Side-chain changes in an antibody Fv against a Bacteroidales sorting domain

A methionine sits in a loop at one side of the binding site, next to an arginine and a glycine, while neighbouring strands present a mixture of nonpolar and charged side chains. This surface belongs to the target, a secretion system C-terminal sorting domain-containing protein from a Bacteroidales bacterium. All structures here are computer models, and all effects on binding are predicted from them rather than measured.

Target sequence: MKKLKSGSSTSKGSTNSKSDAEETNSNSATLEQNTPNPFTQKTEIRFFIPEAFSHAMIYIYNMRGMQIKSISIPEKGYGTITINGSDLQAGMYLYTLIVDGKEVDTKRMILTQ

Starting antibody Fv: VH: DVQLQESGPSLVKPSQTLSLTCSVTGDSIFFGFRSWIRKFPGNRLEYMGYVFSTSFKEYNPSLKSRISITRDTSKNQYYLDLNSVTTEDTATYYCANFIADYWGQGTLVTVSA VL: DIVLTQSPATLSVTPGNSVSLSCRASQSVSKFLHWYQQKSHESPRLLIKYASERDSGIPSRFRGRGRGTRFRLSINSVETEDFGMYFCQQNFSDTATFGGGTKLEIK

In silico complex, binder last:
Amino acid sequence: MKKLKSGSSTSKGSTNSKSDAEETNSNSATLEQNTPNPFTQKTEIRFFIPEAFSHAMIYIYNMRGMQIKSISIPEKGYGTITINGSDLQAGMYLYTLIVDGKEVDTKRMILTQ
Amino acid sequence: DVQLQESGPSLVKPSQTLSLTCSVTGDSIFFGFRSWIRKFPGNRLEYMGYVFSTSFKEYNPSLKSRISITRDTSKNQYYLDLNSVTTEDTATYYCANFIADYWGQGTLVTVSA
Amino acid sequence: DIVLTQSPATLSVTPGNSVSLSCRASQSVSKFLHWYQQKSHESPRLLIKYASERDSGIPSRFRGRGRGTRFRLSINSVETEDFGMYFCQQNFSDTATFGGGTKLEIK
């Protein structure tokens, strides 16, 4: 087992806890809402990639569904990417985390002047 | 050249489910927001909702308990299901992309006993 | 929901004259306000996106202005092909909404 700190589930018996969202963090990739949103100059997208996965990408789509940016995520664990508003036209965008060829999550971001 | 074409019944009885298909040619539905918009008698337009991906779709809150928008990328088609219709759902239904720069021709659906 | 109020409801004009159509939002939509035209027996057509950007192929006589809550569509030297319905639409909020429309008709 290699793994390092990919976080195996903490324990199995505790989960009826309507109390707990934390159990999912160790075994699944996550994608957060960009901050700030809306943004004018820069925004950050935070994510988590478990050690068990091989390939992670974030794709950015415009409102016609065209992929306008692709960002490779080479490292595992928690990470952040920065999107510069100067690289894009004002508008609404979606960004999608794809891990090992499968969509994990998609969020909306809004670039204003 | 992108074409969108609605198909489905032109008459539906109250309390039934209205089911429509949008067939897309000239573009893949993997890319883009695939939406439904309707026009009531009296020229009022209503944005019903869209699907972007398996995990990302948004519905008009006024329809949220009754609407489902789904897609089949292998057929390059997407679908509207509107449950529990009443005569107030009589409208011309359009499929369109978000920021609708492509619209289907529209299909009139009458809800009548 | 963001309510868009269009005025006037009907606008009668002689071809060759210019008109201005208004769209007011109940709260700010920044620049995320778009204009559509619908002629009789046709599907709607996008004219202006993001308040002021003409869509491809739209004649320069159509001009959009505004930001926040107040927007206008101007049509300089109206042509006979311009008669029909005009709608504004916002997509700033999670739920896109349309205005009630302005009918542009021959005087």
């Amino acid at each position: 087992m290699k793994k390092l700190k990919s976080g195996s589930s903490t324990s199995k018996g505790s989960t009826n806890s309507k109390s707990d969202a934390e159990e999912t963090n160790s075994n699944s990739a996550t994608l957060e809402q960009n901050t700030p949103n809306p943004f004018t100059q820069k925004t950050e997208i935070r994510f988590f990639i478990p050690e068990a996965f091989s390939h992670a990408m974030i794709y950015i789509y415009n409102m016609r569904g065209m992929q306008i940016k692709s960002i490779s995520i080479p490292e595992k664990g928690y990470g952040t990417i920065t999107i510069n508003g100067s690289d894009l036209q004002a508008g609404m965008y979606l960004y999608t985390l794809i891990v090992d060829g499968k969509e994990v999550d998609t969020k909306r971001m809004i670039l204003t002047q | 050249d992108v074409q969108l074409q609605e198909s489905g019944p032109s008459l539906v009885k109250p309390s039934q489910t209205l089911s429509l298909t949008c067939s897309v040619t000239g573009d893949s539905i993997f890319f883009g927001f695939r939406s439904w918009i309707r026009k009531f008698p009296g020229n009022r337009l209503e944005y019903m909702g869209y699907v972007f991906s398996t995990s990302f779709k948004e519905y008009n809150p006024s329809l949220k308990s009754r609407i489902s928008i789904t897609r089949d990328t292998s057929k390059n088609q997407y679908y509207l299901d509107l449950n529990s219709v009443t005569t107030e759902d009589t409208a011309t239904y359009y499929c369109a992309n978000f920021i609708a720069d492509y619209w289907g021709q529209g299909t009139l659906v009458t809800v009548s006993a | 929901d963001i309510v868009l109020t269009q005025s006037p409801a009907t606008l009668s004009v002689t071809p060759g004259n210019s008109v201005s159509l208004s769209c007011r939002a109940s709260q700010s939509v920044s620049k995320f306000l778009h204009w559509y035209q619908q002629k009789s027996h046709e599907s709607p057509r996008l004219l202006i996106k993001y308040a002021s950007e003409r869509d491809s192929g739209i004649p320069s006589r159509f001009r959009g202005r505004g930001r926040g809550t107040r927007f206008r569509l101007s049509i300089n030297s109206v042509e006979t092909e311009d008669f029909g319905m005009y709608f504004c639409q916002q997509n700033f909020s999670d739920t896109a909404t349309f205005g009630g429309g302005t009918k542009l008709e021959i005087k």

Binder residues carry the prefix H: for the heavy chain or L: for the light chain, and residues without a prefix are the target's. Numbering runs sequentially along each chain and follows no antibody scheme. Each trial is made on the current lead, initially the starting design, and is compared with it. Changes are carried forward only when the modelled interface improves.

1. H:F52Y adds a hydroxyl to a CDR-H2 phenylalanine that packs against the strand residues Y61 and L94. The modelled interface deteriorates sharply. The variant cannot be placed on the target with confidence, so its contacts are unknown. One possibility is that this snug nonpolar patch offers the hydroxyl neither room nor a hydrogen-bond partner.

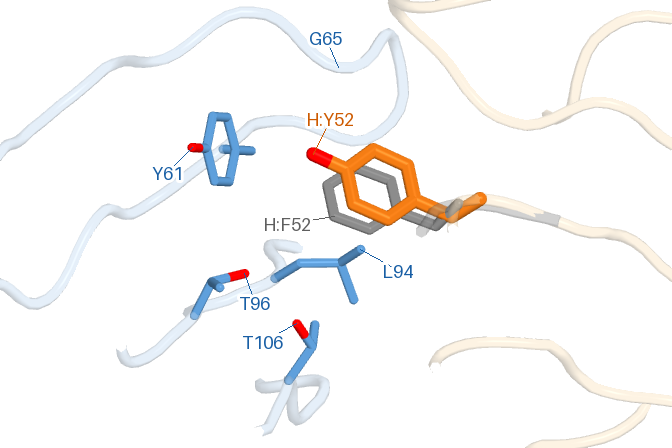
H:F52Y near Y61, L94 and T106, with the old side chain in gray, the new one in orange and target residues in blue. The close-ups each come from a single predicted structure, whose polar contacts are dashed; the discussion ignores those that don't recur across predictions.

2. H:F33V shrinks a CDR-H1 residue whose ring lies against M63 and L94. The modelled interface improves, and the variant becomes the current lead. Valine still touches M63 and forms a backbone-to-backbone hydrogen bond with it, although contact with L94 goes and H:I99 leaves M63. The smaller side chain may let the two loops approach more closely.

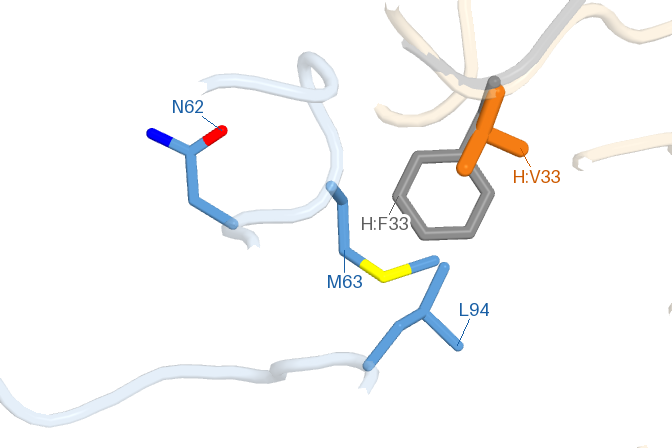
H:F33V with N62, M63 and L94.

3. L:N91I replaces a CDR-L3 asparagine that only grazes M92 and R108. The modelled interface improves greatly, and the change is kept. Isoleucine makes similarly light contact, but elsewhere H:I99 settles against M63 and R64, while H:F98 leaves M92 and the backbone hydrogen bonds from H:G32 to R64 and H:V33 to M63 disappear. These contacts do not readily explain so large a gain; a nonpolar side chain may simply suit the surroundings of M92 better than an amide.

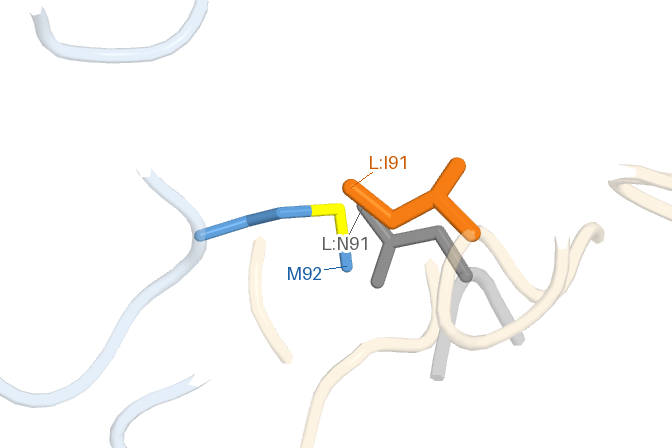
L:N91I beside M92.

4. H:S55N and L:S30Y are made together. The CDR-H2 serine hydrogen-bonds to E103, and the CDR-L1 serine brushes T112. With both changes the modelled interface improves, giving a new current lead. H:N55 rests against E103 without the hydrogen bond, and L:Y30 packs against T112. Greater coverage at these edges of the site could account for the gain, but neither change can be credited alone.

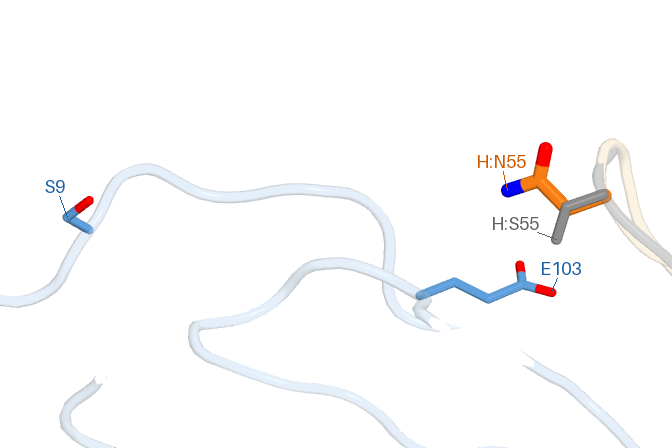
H:S55N with S9 and E103.

5. H:F30Y and H:G32Y put tyrosines into CDR-H1, where the phenylalanine has no persistent target contact and the glycine lightly touches R64 and G65. The modelled interface deteriorates. H:Y30 just reaches R64, and H:Y32 forms a backbone-to-backbone hydrogen bond with it. The contacts do not explain the loss, though replacing glycine might restrict the shape of the loop.

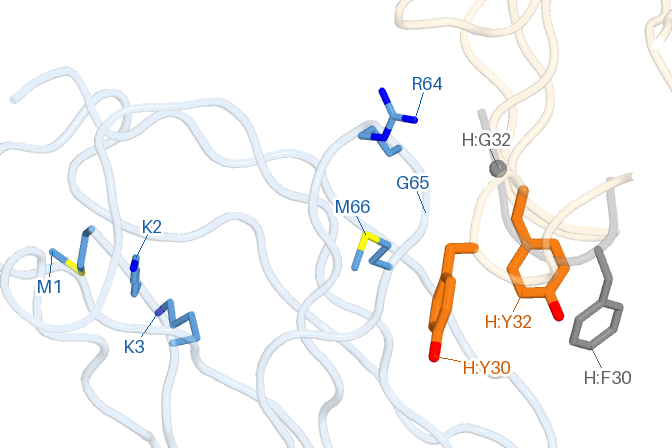
H:G32Y and H:F30Y with R64, G65, M66 and target residues M1 to K3.

6. H:I99P and L:K31S alter a CDR-H3 isoleucine lying against M63 and R64 and a CDR-L1 lysine lying against A90. For this pair, the modelled interface deteriorates. Proline retains only R64, serine makes no lasting contact, and both L:F32 and L:F92 leave M92. H:V33 regains its backbone hydrogen bond to M63, which seems insufficient to offset the reduced packing around the methionines.

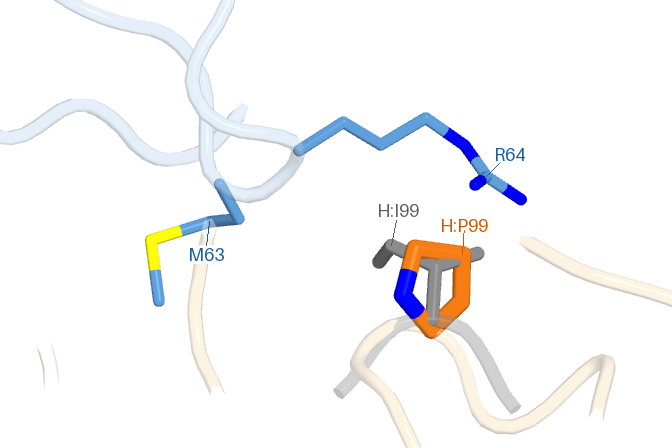
H:I99P with M63 and R64.

7. H:S53N changes a CDR-H2 serine that hydrogen-bonds to E103, and L:Y30T changes the tyrosine against T112. The result is a deterioration in the modelled interface. Threonine still meets T112, but H:N53 finds no stable partner, H:N55 leaves E103 and L:F92 leaves M92. Losing hold of E103 is a plausible cause, although the smaller light-chain residue may contribute.

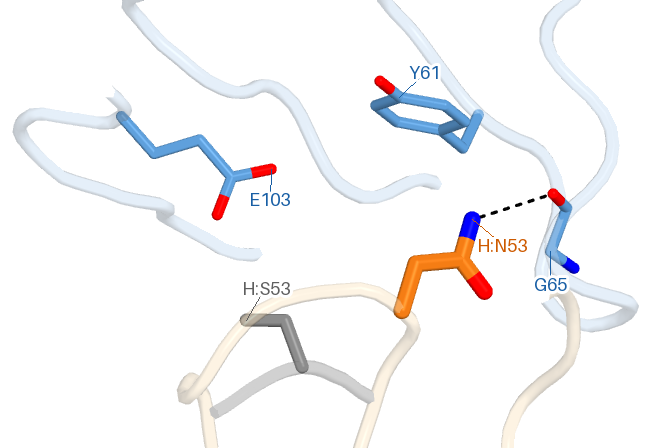
H:S53N with Y61, G65 and E103.

8. H:D101E lengthens the CDR-H3 aspartate that forms a salt bridge with R64. The modelled interface deteriorates. Glutamate preserves the salt bridge, yet H:I99 loses M63 and R64, and H:Y50 loses M63. The extra methylene may hold the target loop slightly farther away, preserving the charge pair at the expense of nearby packing.

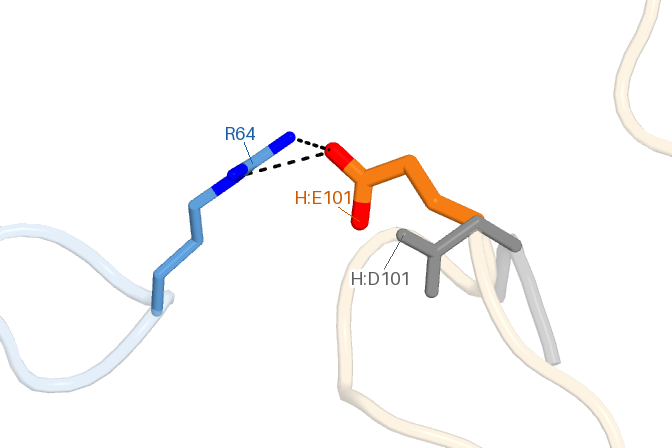
H:D101E beside R64.

9. H:F30T puts a small polar residue in place of the CDR-H1 phenylalanine that has no regular contact with the target. The modelled interface is essentially unchanged, and the current lead stands. Threonine makes no lasting contact either, suggesting that this side chain contributes little to the interface.

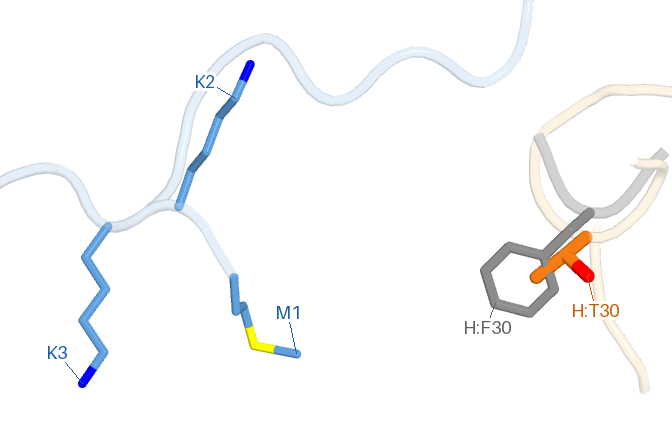
H:F30T with M1, K2 and K3.

10. H:F52L and H:F56H replace two CDR-H2 phenylalanines. Both pack against L94 and T106, and H:F52 also meets Y61. The modelled interface deteriorates severely, and the binder shifts on the target. Leucine keeps only L94, while histidine trades its packing for a hydrogen bond to the T106 backbone. H:Y50 leaves M63, and R108 loses its salt bridge with H:E58, pairing instead with L:D94 and hydrogen-bonding to the L:I91 backbone. The new polar contacts appear to be a poor substitute for the phenyl rings.

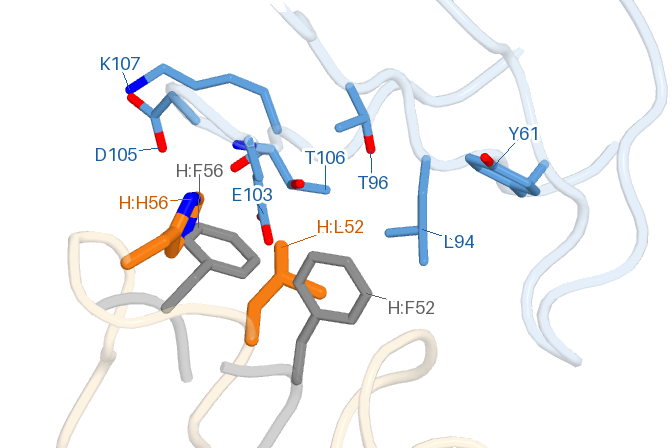
H:F52L and H:F56H with Y61, L94, E103 and T106.

11. H:F56L exchanges the ring against L94 and T106 for a branched aliphatic side chain. Here the modelled interface deteriorates. Leucine touches the same residues, and gains appear elsewhere: H:F31 packs against G65, H:N55 hydrogen-bonds to E103, and H:V33 bonds to the M63 backbone. However, H:F52 loses Y61, H:Y50 loses M63, and the salt bridge from H:E58 to R108 breaks. The last two losses also occur in trial 10, so the phenyl ring may help position the rest of CDR-H2.

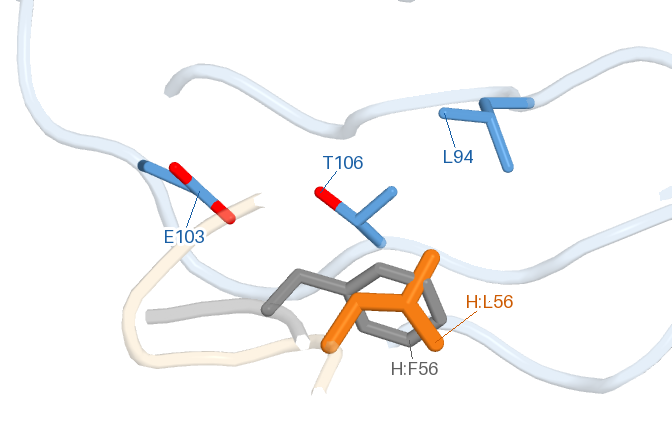
H:F56L with L94, E103 and T106.

12. H:Y50N substitutes a short amide for the CDR-H2 tyrosine resting on M63. A large deterioration of the modelled interface follows, with a shift in pose. Asparagine has no consistent target contact, H:F52 loses Y61 and T106, and H:S53 loses its hydrogen bond to E103, although L:D94 gains a salt bridge with R108. Aromatic rings pack well against methionine, and this one probably also supports the neighbouring contacts.

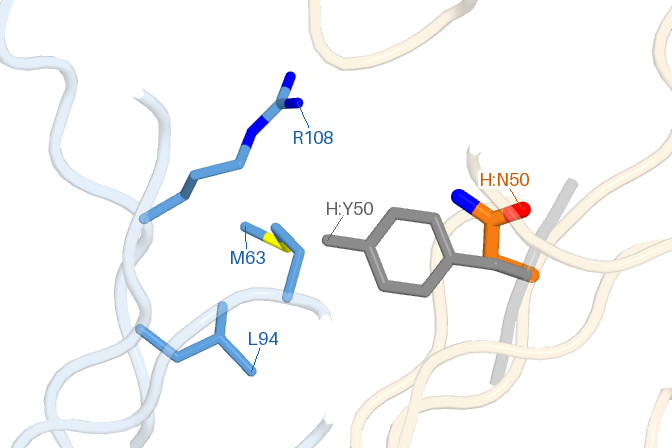
H:Y50N with M63, L94 and R108.

13. H:F31R introduces a positive charge at a CDR-H1 position that skims R64 and G65 in the current lead. The modelled interface stays about the same, and the change is not kept. Arginine touches the same residues just as lightly. The position is probably exposed enough for the charge to remain in solvent despite the nearby R64.

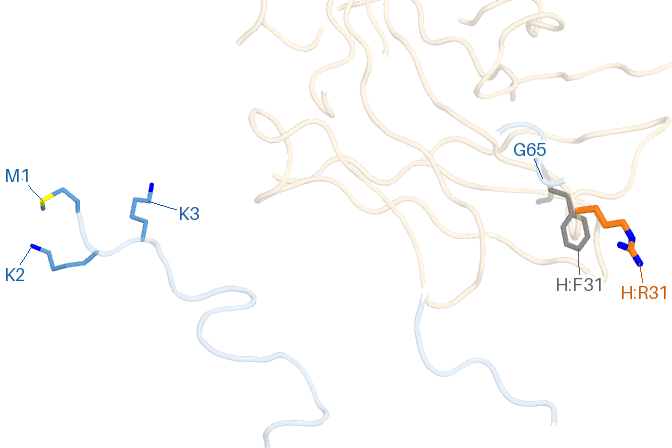
H:F31R with G65 and target residues M1 to K3.

14. H:F31L revisits that lightly touching position, while L:F32P replaces a CDR-L1 ring that covers G91, M92 and I110. The modelled interface deteriorates markedly and the pose moves. Leucine has no sustained contact, and proline meets only A90. L:I91 leaves M92, L:F92 moves from P38 to T112, and H:N55 leaves E103, while H:F98 gains M92. Since H:F31 tolerates arginine, L:F32P is the likelier cause, through loss of the ring or backbone constraint, but it is not tested alone.

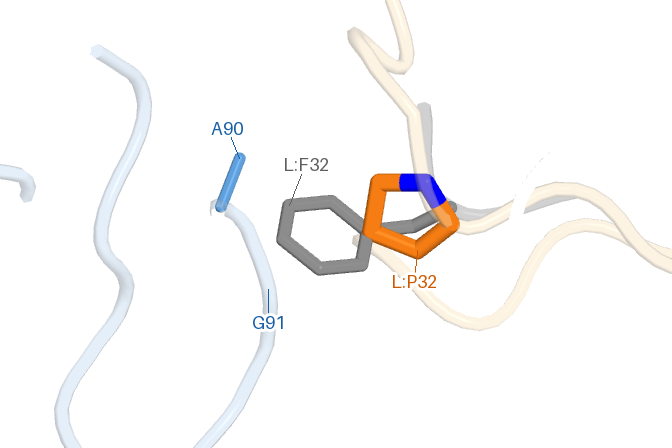
L:F32P with A90 and G91, the earlier binder superimposed on the variant's pose.

15. L:Y30L and L:K31H change adjacent CDR-L1 residues that lie against T112 and A90, respectively. Together they make the modelled interface deteriorate. Leucine keeps T112, whereas histidine only skirts A90, G91, L111 and T112. New contacts from H:F30 to the target's L4 and K5, and a hydrogen bond from H:T73 to K5, do not make up the difference. Looser packing by CDR-L1 may be responsible.

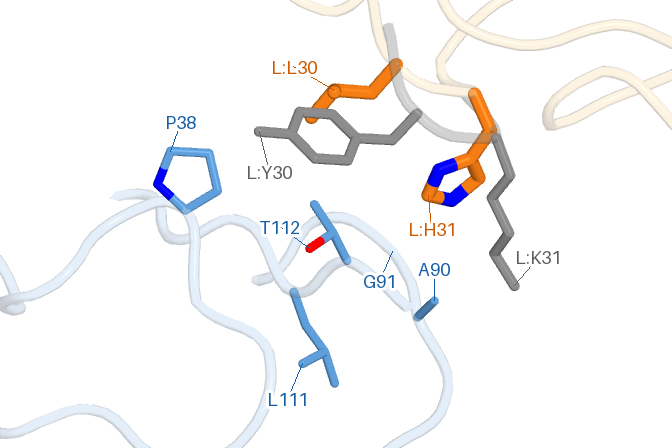
L:Y30L and L:K31H with A90, G91, L111 and T112.

16. H:G32P replaces the glycine that grazes R64 and G65, and L:F32I replaces the ring over G91, M92 and I110. The modelled interface deteriorates. Proline touches as lightly as glycine, and isoleucine retains only I110. H:I29 gains R64, G65 and M66, but H:Y50 leaves M63, H:N55 leaves E103 and H:I99 leaves R64. Glycine's lack of a side chain makes G91 a natural seat for a flat ring, which isoleucine may be unable to mimic; a stiffer CDR-H1 could also matter.

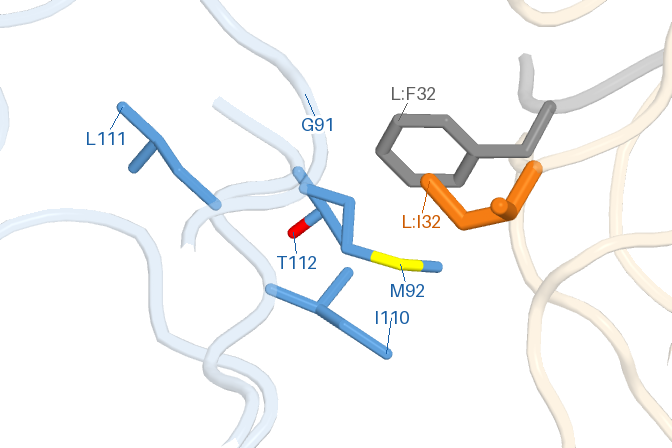
L:F32I with G91, M92 and I110.

17. H:S53D puts a carboxylate in place of the hydroxyl that hydrogen-bonds to E103. With this change the modelled interface deteriorates. Aspartate hydrogen-bonds to T106 but sits against E103, bringing negative charges together. H:N55 gains a hydrogen bond to the E103 backbone, and the L:I91 backbone gains one to R108. Repulsion probably outweighs these additions, and like asparagine in trial 7, aspartate fails to reproduce the serine's bond.

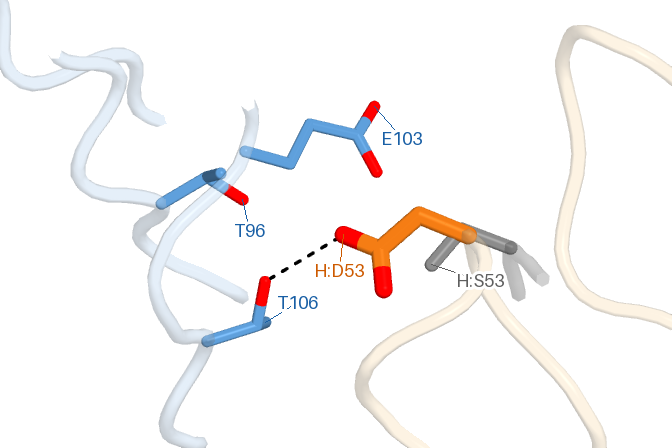
H:S53D with T96, E103 and T106.

18. H:F31V alters the residue skimming R64 and G65, and L:F92E alters a CDR-L3 phenylalanine that packs against P38, M92 and I110 while its backbone hydrogen-bonds to R108. The modelled interface deteriorates. Valine packs against G65 and M66; glutamate keeps the backbone bond and I110 but loses P38 and M92. A charge is probably ill suited to this nonpolar patch, although the two effects are not separated.

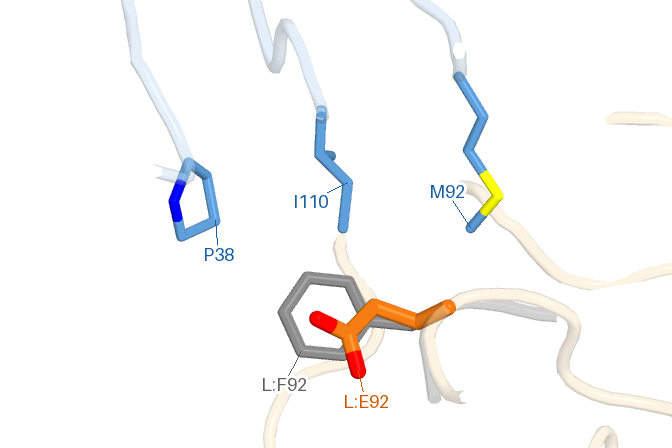
L:F92E with P38, M92 and I110.

The best design overall is the current lead from trial 4, carrying H:F33V, H:S55N, L:S30Y and L:N91I. Its modelled interface is greatly improved over the start and is predicted with confidence.

Final antibody Fv: VH: DVQLQESGPSLVKPSQTLSLTCSVTGDSIFFGVRSWIRKFPGNRLEYMGYVFSTNFKEYNPSLKSRISITRDTSKNQYYLDLNSVTTEDTATYYCANFIADYWGQGTLVTVSA VL: DIVLTQSPATLSVTPGNSVSLSCRASQSVYKFLHWYQQKSHESPRLLIKYASERDSGIPSRFRGRGRGTRFRLSINSVETEDFGMYFCQQIFSDTATFGGGTKLEIK

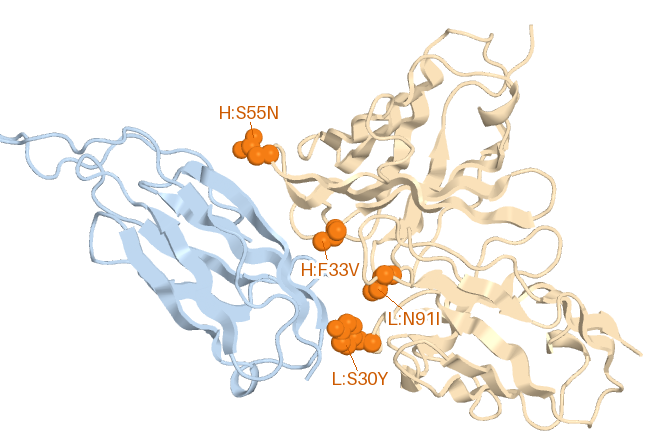
The final complex, with the target in pale blue, the binder in pale orange and side chains that differ from the start as orange spheres.

For this target, the predictions favor nonpolar packing on the strands and both methionines. Phenylalanines at H:52 and H:56 cover L94 and T106, with H:F52 reaching Y61. M63 is surrounded by H:Y50, H:F98, H:I99 and H:V33, where valine is preferred to phenylalanine. M92 is met by L:I91, the largest gain from a single change, and by L:F32 and L:F92, which also cover G91, I110 and P38 between them. At the edges, L:Y30 meets T112, L:K31 meets A90 and H:N55 meets E103. Support for these edge residues, the light-chain phenylalanines and H:I99 comes only from paired changes.

The favored polar partners are a small hydroxyl at H:53 for E103, aspartate at H:101 for R64 and glutamate at H:58 for R108, though the last is never varied. H:30 and H:31 appear more tolerant. The predictions argue against adding a hydroxyl to H:F52, placing an acid beside E103, lengthening H:D101, or giving up the aromatic rings over the nonpolar patches, even in exchange for new hydrogen bonds or salt bridges.